Q: A lone cysteine sits among the mostly hydrophobic strand residues of this site, on an NlpC/P60 domain-containing protein from Priestia koreensis. The target sequence is: MSTETLKNLGSPVPVSDMQPGDLVFFDTYKKDGHVGIYAGNGKFLECQGKTGVYIADMSKGYFQRKFNGRVRRI

The starting minibinder, 76 residues long, is: MLSEKEQAKEELKKLKKEIKKELSDEERLKIVTKAVKTMRKFFLKFAGKIRNGDPEYLEIAAEFFDIINKLAKKIQ

How do they meet?

A: Through the binder's second and third helices. Binder F43 lies across target P20, G21, I37, Y38, A39 and L45, binder R51 hydrogen-bonds to the target's A39 backbone, and binder F65 touches that cysteine, C47. All structures and binding effects here come from computation, not measurement.

Q: What happens with V36Y, I50M, R51L and N69H in the binder?

A: The mutant scores far below the start. Y36 gains hydrogen bonds to the target backbone, but leucine cannot keep R51's bond to target A39, and binder I68 and I75 lose contact with the target's helix.

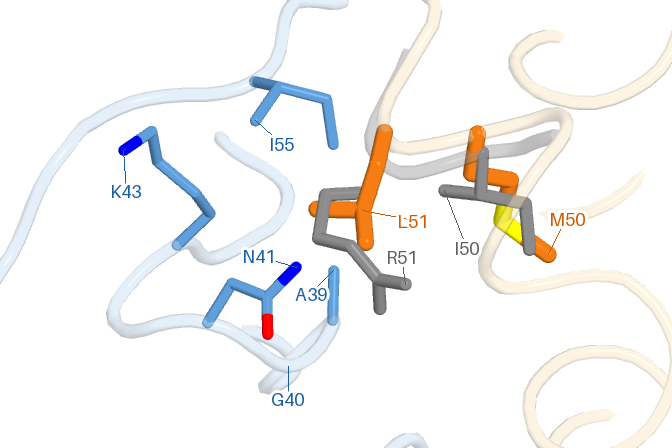
R51L and I50M near target A39, N41 and I55, with old side chains gray, new ones orange and target residues blue. Here and below, any dashes link polar atoms that lie close in one sampled model; the text follows the consensus of the predictions, so the two can differ.

Q: And V36Y with F43W, L44Y and L58Y?

A: That is also a far poorer predicted binder. Y36 and Y58 bond to the target backbone, but W43 loses target P20 and Y38, and Y44 only grazes P20. Tryptophan may fit this patch less well than phenylalanine.

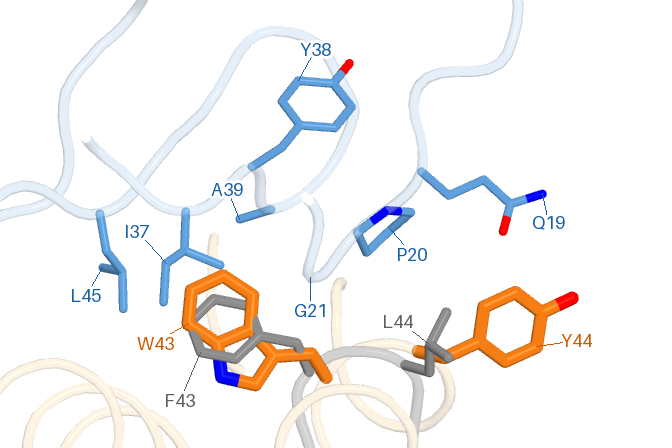
F43W and L44Y beside target P20, G21, I37 and Y38.

Q: How about K37R, R51I, F65L and K73D?

A: It scores below the start. I51 gives up the hydrogen bond and the contacts with target N41 and K43, while binder R37 and D73 hardly reach the target. L65 trades target V35 and C47 for M1 and V53.

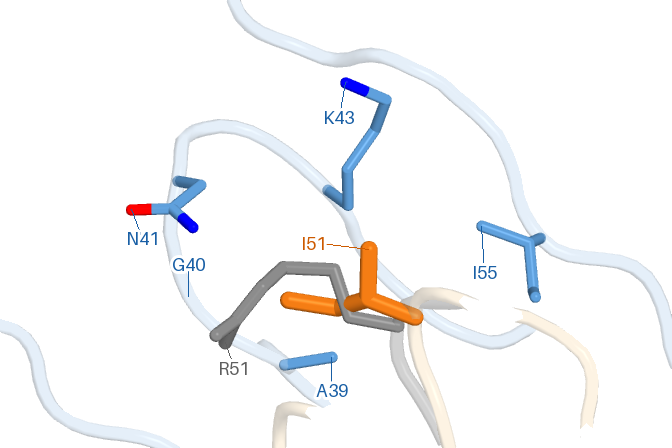
R51I with target A39, G40, N41 and K43.

Q: What do V36F, A47N, F65Y and I75F do?

A: Together they are computed to be unfavorable. F36 reaches three target leucines, L6, L9 and L23, but binder K37 loses target I74, and R51 stops packing against target A39 and G40. The added bulk may shift the second helix.

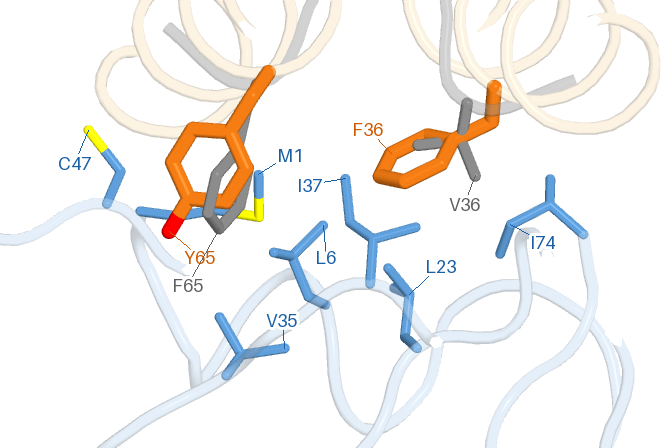
F65Y and V36F among target L6, L23, I37, C47 and I74.

Q: What about V36I with K73E?

A: This pair is predicted to be beneficial, and the mutant becomes the current lead. Both positions keep their target partners, I74 and S2, while binder F65 gains target E46 and binder N69 gains target M1. Isoleucine adds one carbon, perhaps filling space without crowding, though neither mutation appears alone.

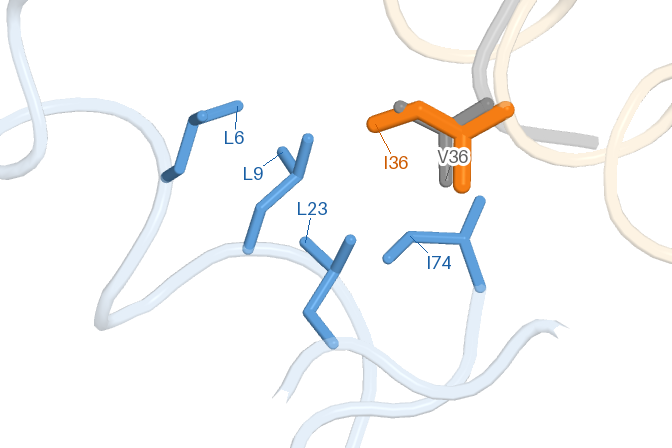
V36I near target L6, L9, L23 and I74.

Q: From that lead, what follows from I36K, L44F, I50M and R51L?

A: The mutant scores far below it, with no reliable bound structure to interpret. Putting a charge beside hydrophobic target I74 and removing R51's hydrogen bond are both plausible costs.

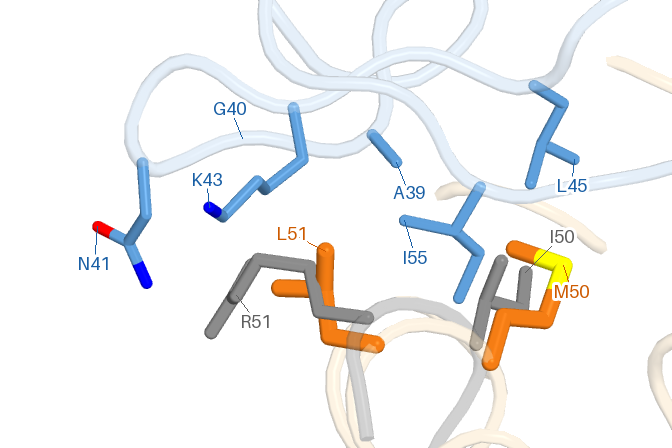
R51L and I50M with target A39, N41, L45 and I55.

Q: And T33L, A47M, R51K and N69Y?

A: They are predicted to be strongly deleterious. K51 keeps the charge and the backbone bond, but touches only target A39. Binder F43 loses target P20 and G21, possibly displaced by the larger M47. New packing by L33 and Y69 apparently cannot compensate.

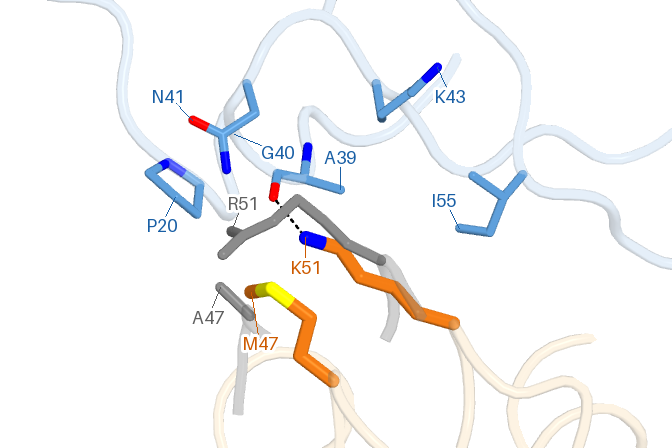
R51K and A47M beside target P20, A39 and N41.

Q: How do A47L, I50V, L58F and E73D fare?

A: They score far below the current lead. F58 spreads across target L45, V53, Y54 and I55, and binder D73 bonds to the backbone of target S2. However, R51 loses target G40 and N41, perhaps because L47 props that end of the helix away.

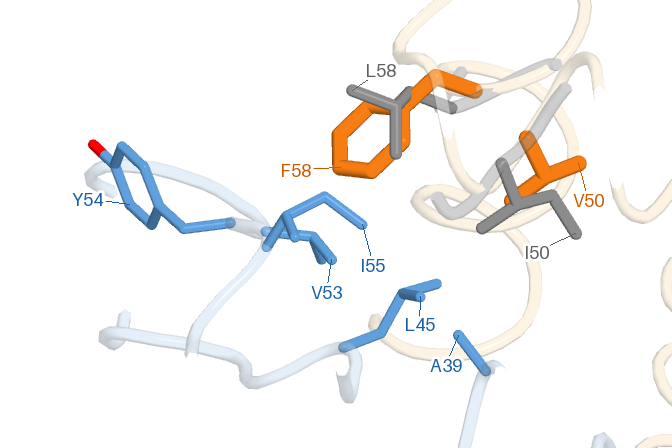
L58F and I50V with target L45, V53, Y54 and I55.

Q: What if two positive residues change, through K37E and R40T?

A: The result is computed to be highly unfavorable, and the binder cannot be placed with confidence. In the current lead, binder R40 forms a salt bridge with target D22, despite lying near the positive target R73. Threonine cannot make that bridge, and the added glutamate may worsen the charge match.

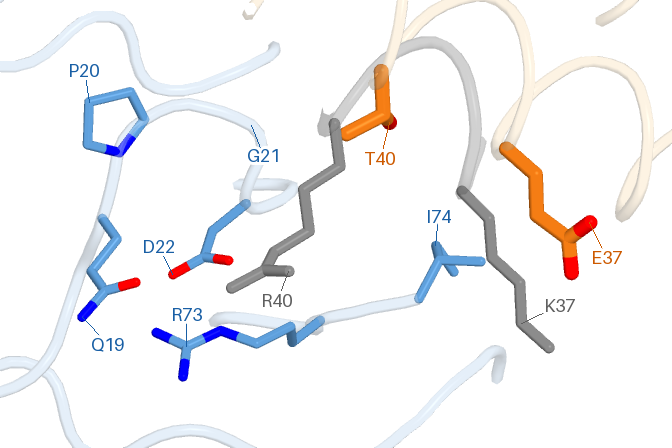
R40T and K37E near target G21, D22, R73 and I74.

Q: What comes of F65I with A72N?

A: A poorer predicted binder. I65 touches only target C47 and V53, losing I37 among other partners. N72 hydrogen-bonds to target S2 and T5 but gives up alanine's packing, and binder I68 and I75 lose theirs too. The polar bonds seem a poor exchange for a close fit between helices.

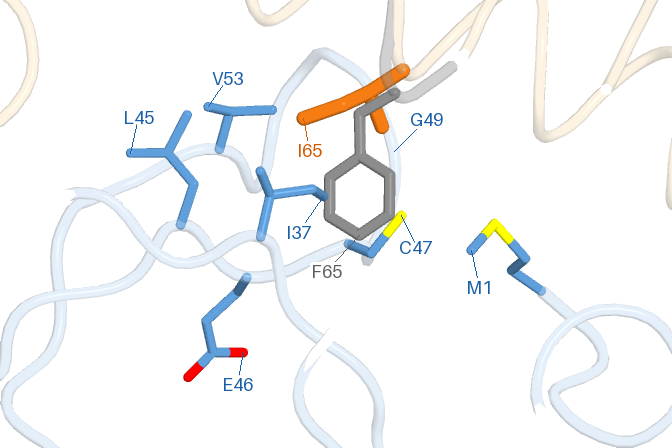
F65I among target I37, E46, C47 and V53.

Q: And F43H, L58V, F65I and A72G?

A: This mutant scores far below the current lead and has no dependable docked arrangement. All four mutations remove hydrophobic surface from the interface, and glycine tends to destabilize helices, so several causes are possible.

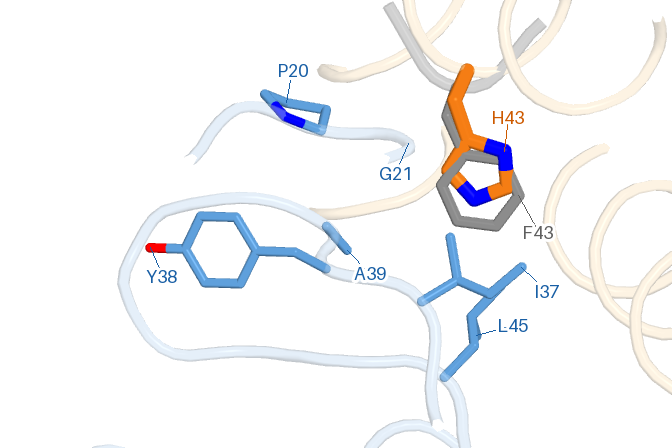
F43H beside target P20, I37, Y38 and L45.

Q: What about F43H with only M39I?

A: That too is predicted to be strongly deleterious. Binder I39 still touches target I37, but H43 loses target Y38, A39 and L45. The smaller, more polar ring is the likelier culprit, since it covers less of this largely hydrophobic patch.

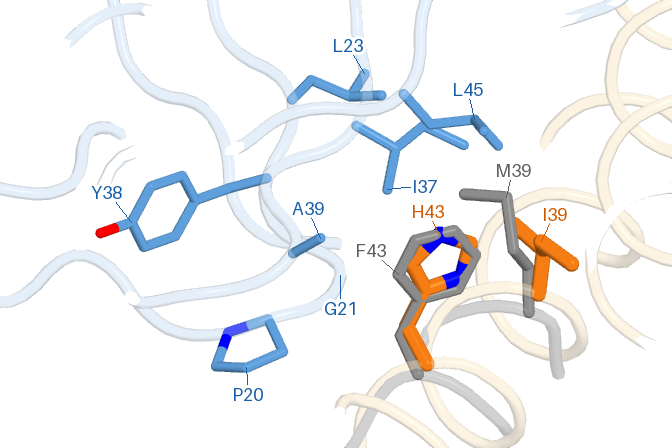
F43H and M39I with target P20, I37, Y38, A39 and L45.

Q: How does the combination T33I, K41R, L58F and F65L do?

A: It scores above the current lead and replaces it. F58 extends from target I55 onto L45, V53 and Y54. L65 drops target M1 and V35 for L45 and V53, keeping I37, E46 and C47. Binder I33 only brushes the target and R41 has no lasting contact, so joint packing by F58 and L65 probably explains the gain. Each of those two appears earlier in a lower-scoring mutant, which suggests that the accompanying mutations matter.

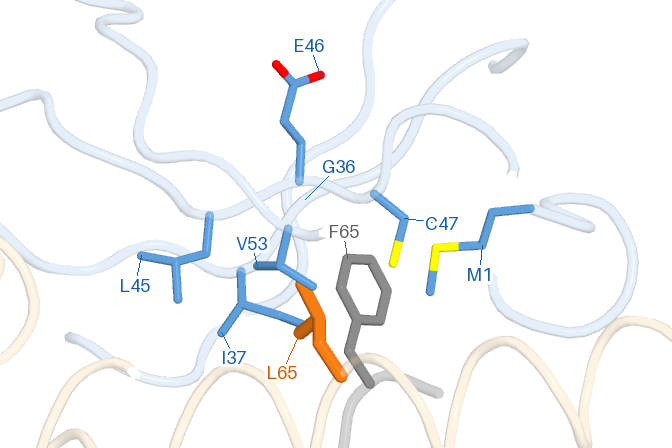
F65L among target I37, L45, C47 and V53.

Q: On that background, what do K34R, D66I, N69L and E73D do?

A: They are computed to be favorable, and all four pass into the current lead. Where D66 has no stable contact, I66 rests against target T51 and V53. L69 keeps target C47, and binder D73 hydrogen-bonds to the backbone of target S2, as aspartate often does near the start of a helix. Binder A72 also regains a backbone bond to target T5. R34 stays off the interface, so the benefit probably comes from the third helix.

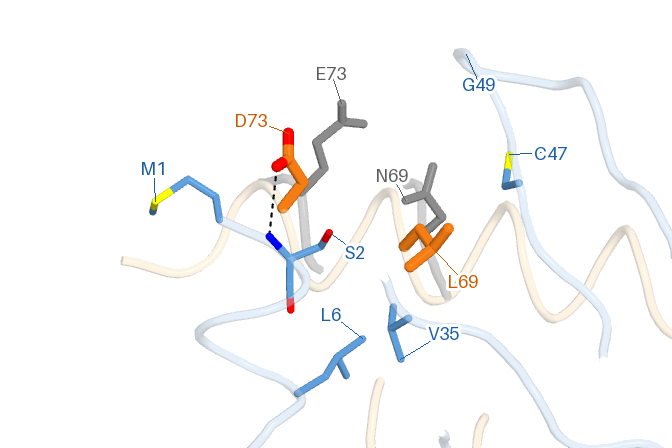
N69L and E73D near target M1, S2, L6 and C47.

Q: What about L29W, A72L, I75T and Q76V?

A: That gives a much poorer predicted binder. W29 adds target M1 and T5, but L72 keeps only target L6, T75 loses contact, and the bonds from binder positions 72 and 73 disappear. Leucine may be too large where the helices approach so closely.

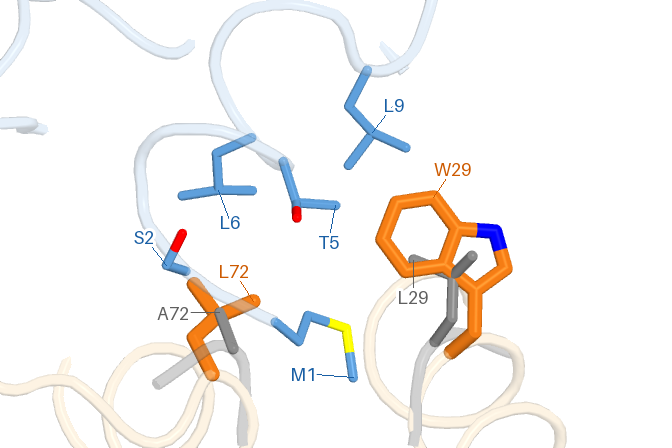
A72L and L29W beside target S2, T5, L6 and L9.

Q: And I36Y, R51D, I66T and L69V?

A: The set is computed to be very unfavorable. D51 hydrogen-bonds to target N41 but loses arginine's packing and backbone bond, and T66 only skims the surface. Y36 again bonds to target G21, while binder K37 and R40 each lose a packing contact.

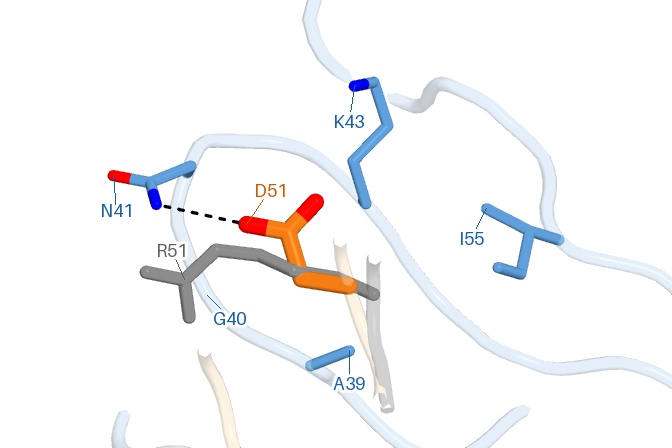
R51D with target A39, G40, N41 and K43.

Q: Where do M39W, F43S, F58I and L69I leave the binder?

A: Scoring far below the current lead. S43 scarcely reaches the patch that phenylalanine covers, and W39 adds no partner beyond target I37. I58 loses target L45 and V53, and I69 moves off target C47. The loss of both phenylalanine rings probably leaves the interface underpacked.

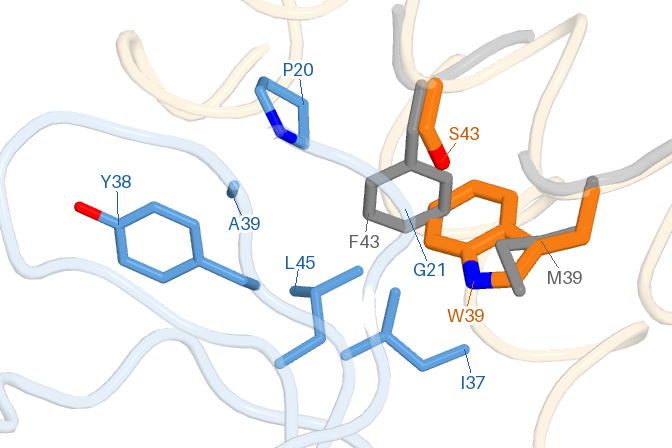
F43S and M39W near target P20, G21, I37 and L45.

Q: What is the effect of A47R and A61N?

A: The pair is predicted to be strongly deleterious. Binder R47 loses alanine's contact with target P20, N61 stays marginal, and F43 loses target G21 and I37. A long side chain one turn from F43 may disturb how that ring sits.

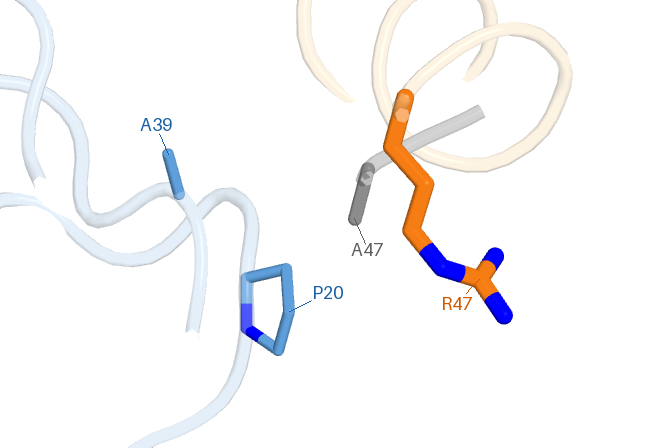
A47R beside target P20 and A39.

Q: Which design comes out best overall?

A: The one carrying T33I, K34R, V36I, K41R, L58F, F65L, D66I, N69L and K73D, the last by way of E73. It scores far above the start, and its interface is predicted with confidence. Its sequence is: MLSEKEQAKEELKKLKKEIKKELSDEERLKIVIRAIKTMRRFFLKFAGKIRNGDPEYFEIAAEFLIIILKLADKIQ

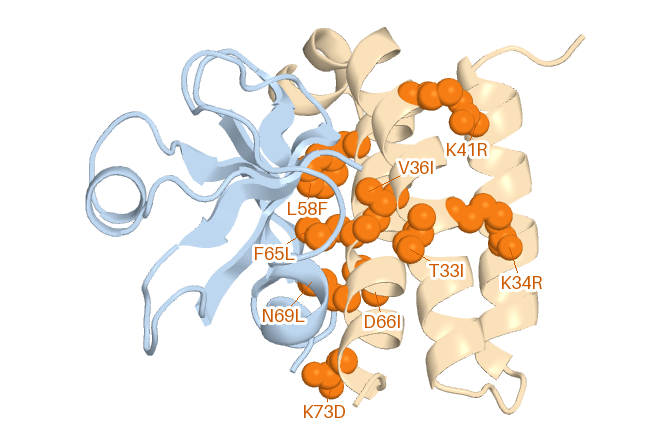
The final complex, with the target pale blue, the binder pale orange and side chains that differ from the start as orange spheres.

Q: So what does this target want from a binder?

A: The mutations always come in groups, so preferences at single positions are inferences. On the binder's second helix, the predictions favor phenylalanine at 43 over the patch around target P20, I37 and L45, and arginine at 51 to reach the backbone of target A39. They also favor a small residue at 47, a modest aliphatic one at 36, and keeping K37 and R40.

On the third helix, they favor a continuous hydrophobic face of F58, L65, I66 and L69 over target L45, C47, V53 and I55. Beyond it, they favor alanine at 72 against the target's helix and aspartate at 73 beside target S2.

The predictions argue against replacing binder F43 or R51, enlarging A47 or A72, or putting an aromatic or a lysine at 36. New contacts and hydrogen bonds seem not to help when they come at the expense of those positions.